# Mutating a nanobody against a phage protein

The target was a phage protein, with this sequence: MVSAKRKAIESLYIGKCIITEYKEVRNEVTKITKHREVSVVTDQPCKLSFERISSVNQSDGAKAVTQAVKLFIAPEIVIKPGSKITVTQNGVTTDYQNSGEPARYSSHQEIMLELFKGWA

The starting nanobody, numbered sequentially along its chain, was: EVQLVESGGGLVKPGGSLRLSCAASGFTLSDYAMAWFRQAPGKEREFVSAIFSGGAAEYADSVKGRFTISRDNAKNSLYLQMNSLRAEDTAVYYCAAIKGGEVPLKEDGYYNYWGQGTLVTVSS

Structure prediction before any mutation:
Amino acid sequence: MVSAKRKAIESLYIGKCIITEYKEVRNEVTKITKHREVSVVTDQPCKLSFERISSVNQSDGAKAVTQAVKLFIAPEIVIKPGSKITVTQNGVTTDYQNSGEPARYSSHQEIMLELFKGWA
Amino acid sequence: EVQLVESGGGLVKPGGSLRLSCAASGFTLSDYAMAWFRQAPGKEREFVSAIFSGGAAEYADSVKGRFTISRDNAKNSLYLQMNSLRAEDTAVYYCAAIKGGEVPLKEDGYYNYWGQGTLVTVSS
């Protein structure tokens, strides 16, 4: 059972994500084990929120603008370190990774994201 | 009987666009991820893009930003909009379906159903 508060928050989730792990998979036909990209969560409702952060490189005098990206997602979803989080929202699909510990609440969790840097 | 039938391939100049279609019959797509793979002459078949019934999508790095996958569950159809085409996009494009769950989405050996392919040639 999900609470009325959780249902209200989830009604705002216009995005969908795929969470991918790079892990060992045994092919049962060949009996060979290899590391492969495995989609462990699919079609997960979520919401991306974007915030602009400005910085200035003093040696050049140039102004750089960086966006902070926050993911809103159900509180029971576990995202292991090193996972890829692929989010489709408003027709745009982007690969991310988490950039900090989640803030967990009873109704959702909030995860800061950065662009995916590749598998380690 | 399950069938996937691709169409929309052809000859196009670099920088051009094509839209591929895949018509599915014999099963309900709601339990399946749908994908496009391609095979260039002399190369192994490679992942292009996949989409789940709820709209979550994934793309190979080489096509991200240029190709858009979509599906129409009411028409049992899958689409690939290909923009800014390059010579290296020349290949036979295959439609495929995999039943959901924890699967290696980019590995062609895990897909249950395949179309016959449609040829895309990008050439001056």

The structures and the effects on binding described here were all computed predictions, not measurements.

1. The first candidate carried Y59Q in the nanobody's CDR2 loop, where the tyrosine had rested against target T93. As a variant of the parent sequence (the best design so far), it was predicted to be a far weaker binder. It could not be placed reliably on the target, so its contacts were unknown. A flexible, polar glutamine may have been a poor substitute for the ring's broad packing surface.

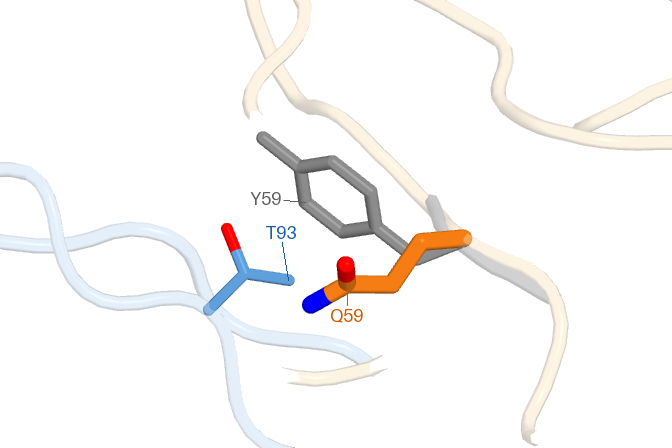
Y59Q laid onto the parent's pose near target T93, with the old side chain in gray, the new one in orange and the target residue in blue. Only one of the repeated predictions is pictured each time, with dashes for its possible hydrogen bonds; a bond that most other predictions lack is treated as absent in the text.

2. This candidate combined E58K, E107D and N112Q. Binder E58 had formed a salt bridge with target K84 while lying near the like-charged target E37. In CDR3, E107 had leaned on target R36 and paired with its charge, and N112 had made no lasting contact. Under these mutations, the predicted affinity moved sharply downward, and no dependable complex emerged. Repulsion between the new lysine and target K84, or aspartate's shorter reach, could have contributed.

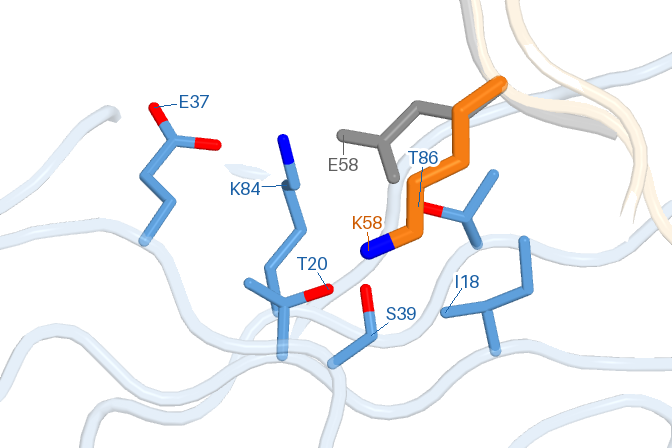
E58K laid onto the parent's pose, among target I18, T20, E37, S39, K84 and T86.

3. E58M changed only the CDR2 glutamate that sat near target K84 and E37. Predicted binding to the target was greatly improved, and this became the parent sequence. The methionine gave up the salt bridge and settled against target I18. With both an attractive and a repulsive neighbor, the glutamate's charge had probably been a mixed benefit, making a hydrophobic contact a good trade in this background.

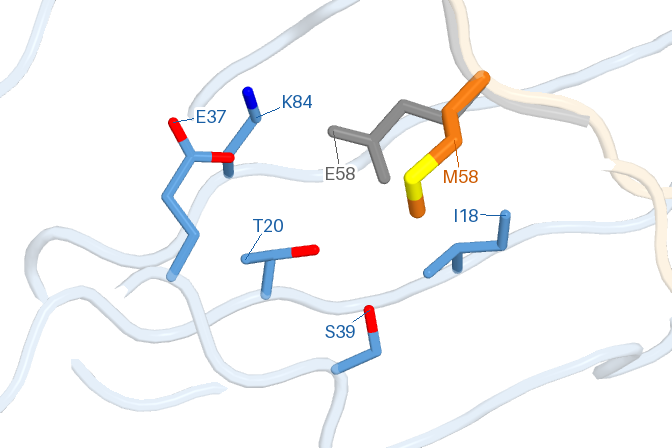
E58M with target I18, T20, E37, S39 and K84.

4. F52L replaced a CDR2 phenylalanine that had lain against target I18, T42 and D43. The candidate was modelled as a much weaker binder than the parent sequence, with no trustworthy bound arrangement. Leucine is also hydrophobic, so the size and flat shape of the ring may have mattered on this patch.

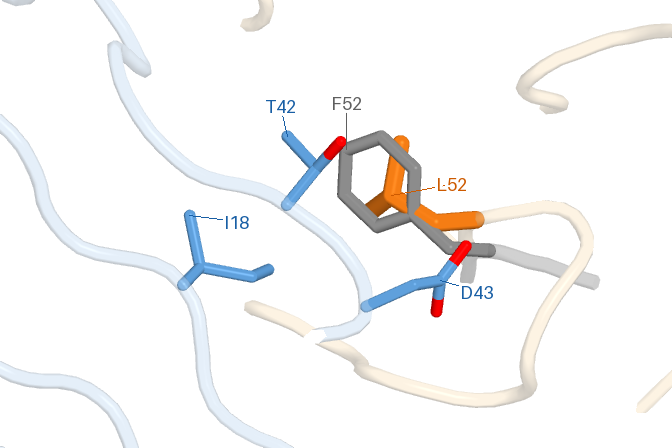
F52L beside target I18, T42 and D43.

5. G54N, A57Y and Y59N came together in CDR2. The backbone of G54 had hydrogen-bonded to target K16 and D43, that of A57 had bonded to target T88, and Y59 had touched target T93. The computed affinity fell steeply, and the nanobody's position became uncertain. Backbone bonds depend on a loop's shape, which replacing a glycine or adding a bulky ring could have disturbed, though no one mutation could be blamed.

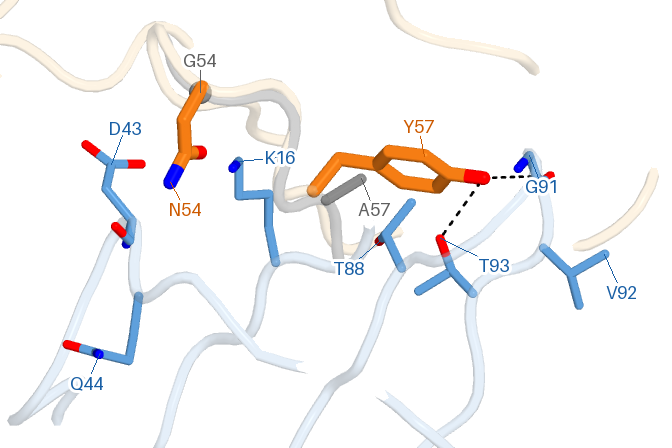
A57Y and G54N with target K16, D43, Q44, T88, G91, V92 and T93.

6. The next candidate carried G54K, A56L and P104W. Binder G54 had bonded through its backbone to target K16 and D43. Binder A56 had nestled against target K16, I18 and D43, with a backbone bond to that aspartate, and P104 in CDR3 had met target R36. Predicted binding was severely impaired, leaving no reliable contacts to inspect. Each mutation added bulk at the interface, so crowding was a plausible cause.

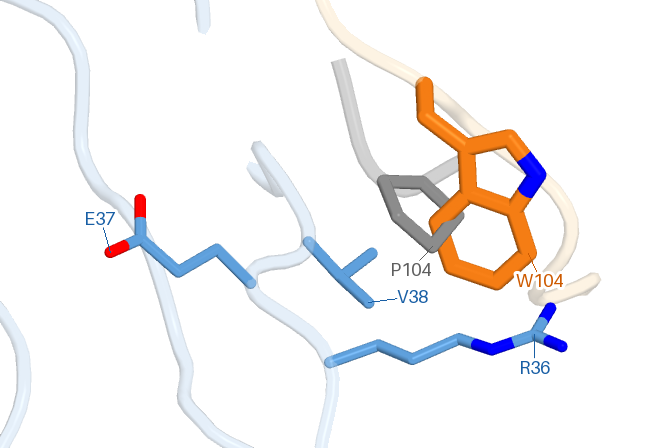
P104W next to target R36, E37 and V38.

7. A56F altered only the alanine that lay against target K16, I18 and D43. As a variant of the parent sequence, it was expected to be a far weaker binder. No convincing binding mode was found. The ring probably needed more room than was available, which would have kept the CDR2 backbone from its hydrogen-bonding partners.

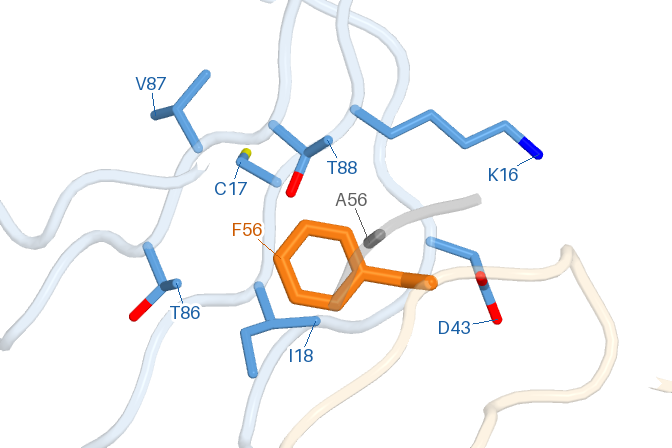
A56F among target K16, C17, I18, D43, T86, V87 and T88.

8. F52T put threonine in place of the ring that covered target I18, T42 and D43. Under this mutation, the modelled affinity dropped a long way, and the complex was again poorly defined. Together with the leucine result, this suggested that a smaller side chain, whether polar or hydrophobic, could not supply the packing that phenylalanine did.

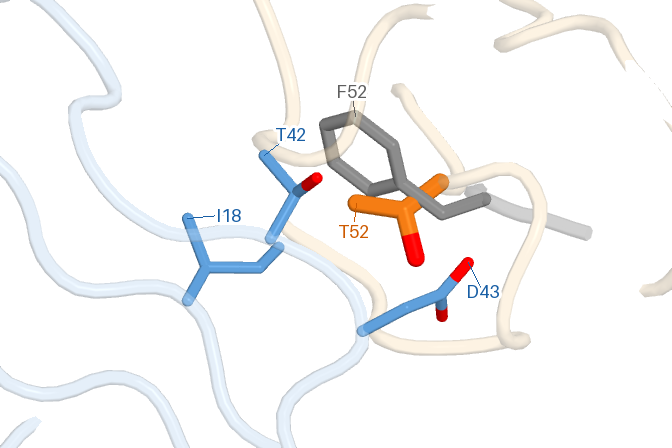
F52T laid onto the parent's pose, with target I18, T42 and D43.

9. P104V exchanged the CDR3 proline that had rested on target R36. Computed binding was strongly impaired, and the prediction did not settle on a clear placement. Proline restricts the backbone, so it may have steadied the loop in this particular parent sequence. The contacts alone did not explain the loss.

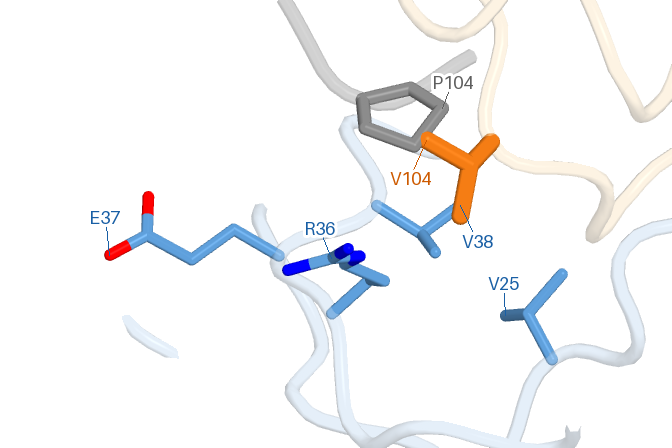
P104V with target V25, R36, E37 and V38.

10. G54R, M58I and E102D were made together. The G54 backbone had bonded to target K16 and D43, and M58 had touched target I18. In CDR3, E102 had formed a salt bridge with target K23 while lying across target V38 and V40. This candidate was predicted to bind far more weakly than the parent sequence and gave no credible bound structure. The loss of glycine's flexibility, the branching of isoleucine and the shorter acid were all possible causes.

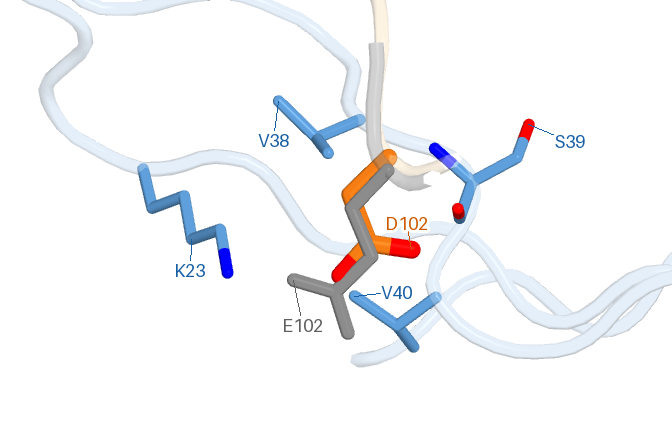
E102D near target K23, V38, S39 and V40.

11. G109E added an acidic side chain at a CDR3 position that had no consistent contact with the target. The predicted affinity moved upward, and the mutation joined E58M in the parent sequence. The glutamate formed a hydrogen bond with target N27 and a salt bridge with target R36. It likely helped by reaching polar partners that glycine, with no side chain, could not.

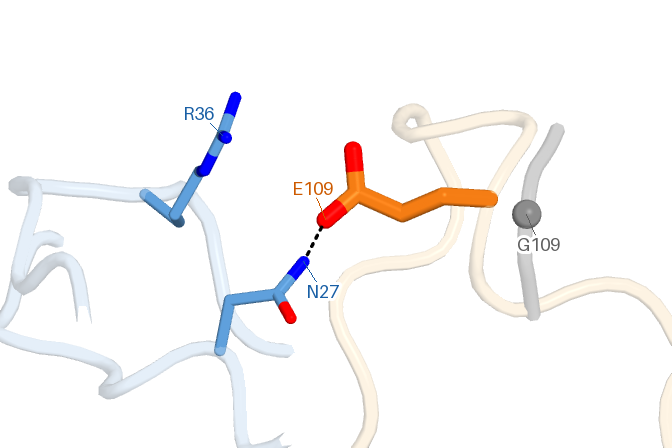
G109E with target N27 and R36.

12. This candidate combined M58E, P104V and Y110F. Binder M58 had lain against target I18, P104 had rested on target R36, and Y110 in CDR3 had only grazed target V25. Modelled binding was improved, and all three mutations were carried forward. E58 regained its salt bridge with target K84, along with its closeness to target E37, while V104 kept the contact with target R36. F110 sat against target V25, N27 and R36. That added packing was a plausible source of the gain, since E58 and V104 had each fared worse in earlier comparisons, but this candidate alone could not separate the effects.

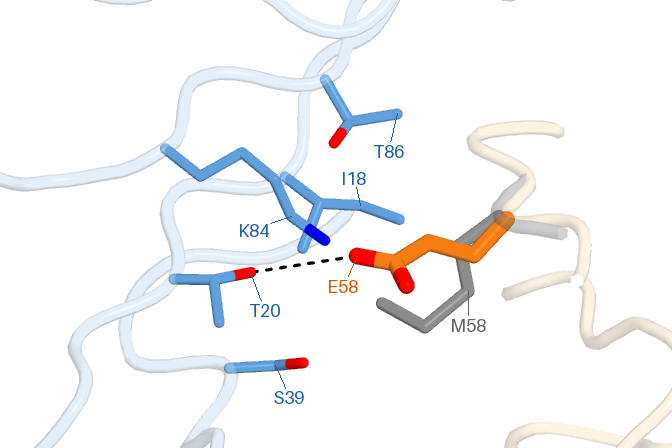
M58E among target I18, T20, S39, K84 and T86.

13. G55E, A57S and E102D came next. The backbones of binder G55 and A57 had bonded to target D43 and T88, respectively, and E102 had paired with target K23 and touched target V40. The candidate was computed to be a much weaker binder than the parent sequence, and its placement was unreliable. A new negative charge near target D43 could have been repelled, or the shortened acid could have fallen short of target K23.

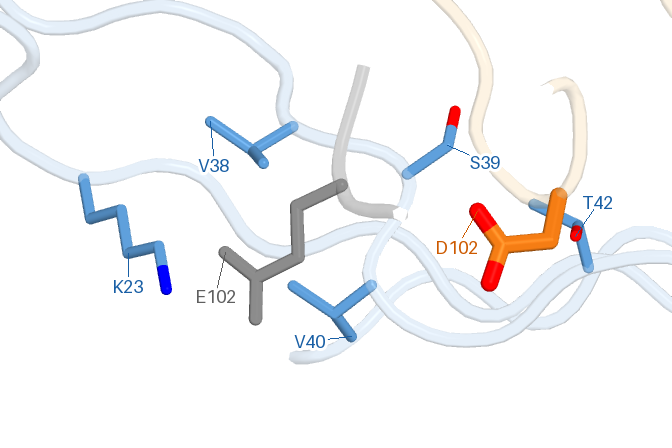
E102D laid onto the parent's pose, with target K23, V38, S39, V40 and T42.

14. F110Y restored the hydroxyl to the ring that sat against target V25, N27 and R36. Under this mutation alone, the expected affinity moved far downward. The tyrosine retained only the contact with target R36, and binder E109 lost its hydrogen bond to target N27. This isolated phenylalanine as important in the current parent sequence. The hydroxyl probably kept the ring from seating as closely and disturbed the neighboring glutamate too.

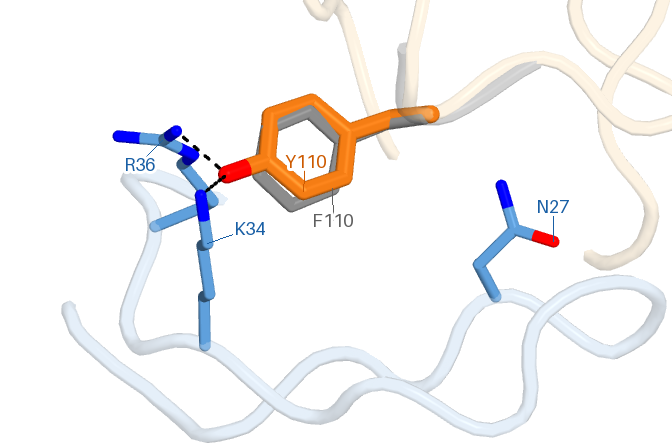
F110Y with the old binder laid onto the new pose, near target N27, K34 and R36.

15. Y59N, E102N and F110Q introduced neutral amides across CDR2 and CDR3. Binder Y59 had touched target T93, E102 had engaged target K23 and V40, and F110 had covered target V25, N27 and R36. Predicted binding was heavily impaired, with no well-defined complex. Removing both aromatic rings and a charge likely cost packing and electrostatic attraction, in unknown shares.

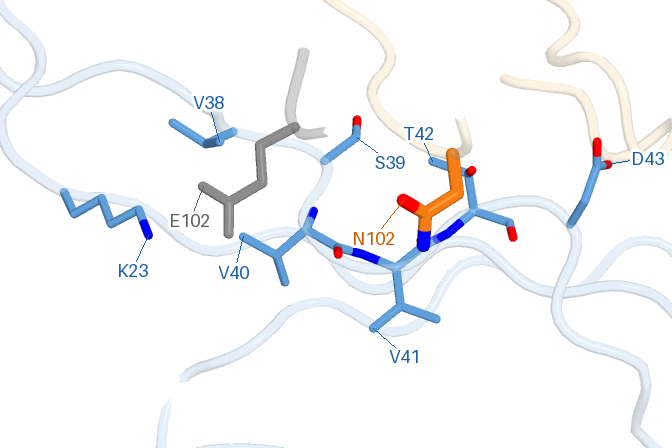
E102N laid onto the parent's pose, beside target K23 and the stretch from V38 to D43.

16. A56Y replaced the alanine that fitted against target K16, C17, I18 and D43 and bonded to that aspartate through its backbone. Relative to the parent sequence, this was a far weaker binder in the prediction. The tyrosine lay against target I18, T86 and T93. Binder G54 and G55 lost their backbone bonds to target K16 and D43, respectively, and binder F52 lost touch with target D43. New packing of binder V104 on target V38 and binder E109 on target N27 did not compensate. The large ring seemed to pry CDR2 away, consistent with the A56F result.

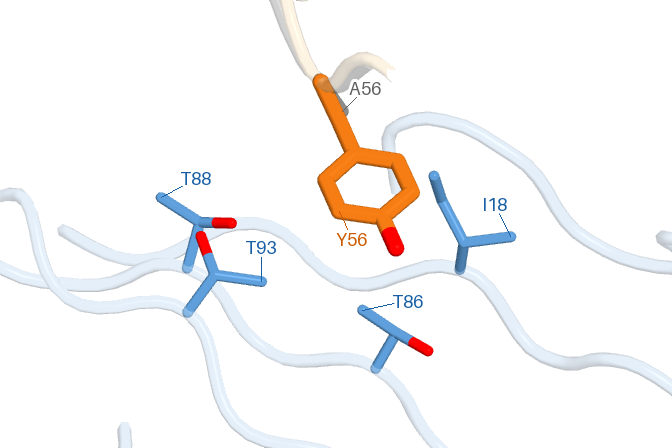
A56Y with the old binder laid onto the new pose, among target I18, T86, T88 and T93.

17. V103N changed a CDR3 residue whose backbone had hydrogen-bonded to the backbone of S39, in a target strand. The computed affinity declined sharply, and the bound geometry was left unresolved. Valine favors the extended conformation that suits pairing with a strand, whereas asparagine is more at home in turns. The side chain may therefore have mattered through the backbone shape it encouraged.

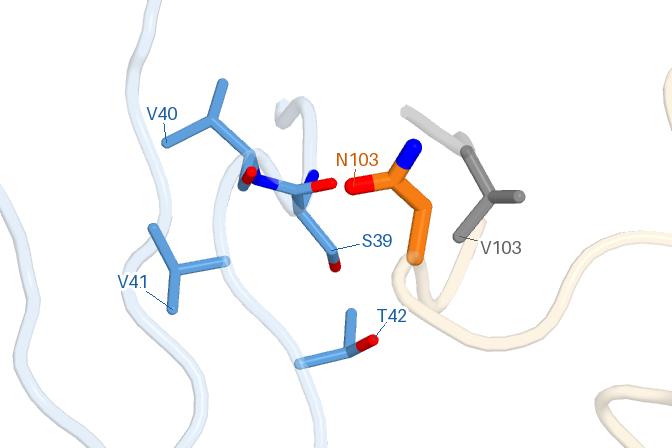
V103N laid onto the parent's pose, along target S39, V40, V41 and T42.

18. This candidate carried Y59Q, E102W and E107D. Binder Y59 had rested on target T93, E102 had paired with target K23 and touched target V40, and E107 had both packed and formed a salt bridge with target R36. Binding was predicted to be greatly impaired. Q59 hydrogen-bonded to the backbone of target T93, and W102 spread over target K23, V38 and V40 without the salt bridge. D107 kept its charge pairing with target R36 but lost the packing. Elsewhere, binder E109 gained packing on target N27, and binder S53 lost a hydrogen bond to target D43. The new contacts were apparently worth less than the old, though the loss could not be assigned to one mutation.

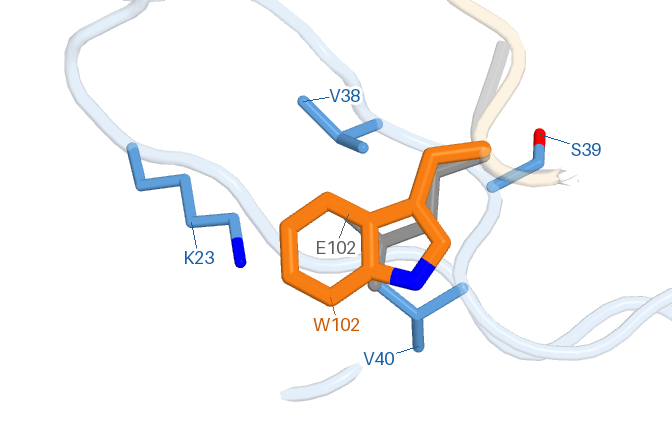
E102W with target K23, V38, S39 and V40.

The best design overall was candidate 12: EVQLVESGGGLVKPGGSLRLSCAASGFTLSDYAMAWFRQAPGKEREFVSAIFSGGAAEYADSVKGRFTISRDNAKNSLYLQMNSLRAEDTAVYYCAAIKGGEVVLKEDEFYNYWGQGTLVTVSS

It differed from the start by P104V, G109E and Y110F, with position 58 back at glutamate. Its interface was modelled with confidence, and it was predicted to bind far better than the starting nanobody.

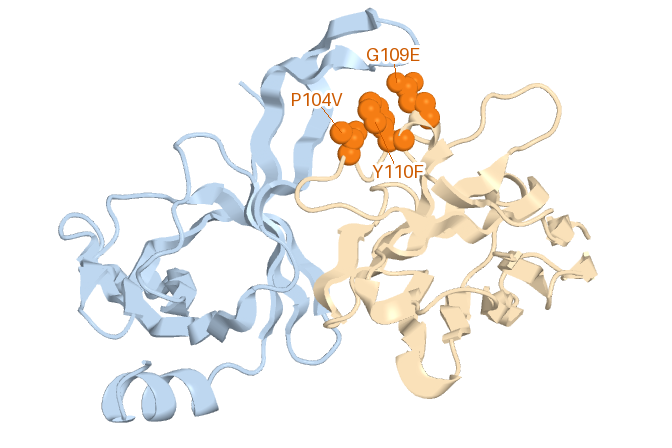
The whole final complex, with the target in pale blue, the binder in pale orange and the side chains that differ from the start as orange spheres.

In CDR2, the predictions favored a compact loop whose backbone, from S53 to A57, could hydrogen-bond to target K16, D43 and T88. That meant a small alanine at 56, supported by phenylalanine at 52 over target I18, T42 and D43 and by tyrosine at 59 on target T93. The glycines at 54 and 55 looked worth keeping, although they were only changed alongside other residues. Methionine beat glutamate at 58 in the one direct comparison, but the best design accommodated glutamate.

In CDR3, the predictions favored valine at 103 beside the target strand at S39, glutamate at 109 reaching target N27 and R36, and phenylalanine at 110 against target V25, N27 and R36. Glutamates at 102 and 107 paired with target K23 and R36, though the evidence for keeping them came only from combined mutations. Valine at 104 was tolerated in a design that also had E109 and F110, but was costly in an earlier one. For predicted binding, the changes to avoid in the nanobody were bulk at 56, loss of the ring at 52 or 59, asparagine at 103 and a hydroxyl on the ring at 110.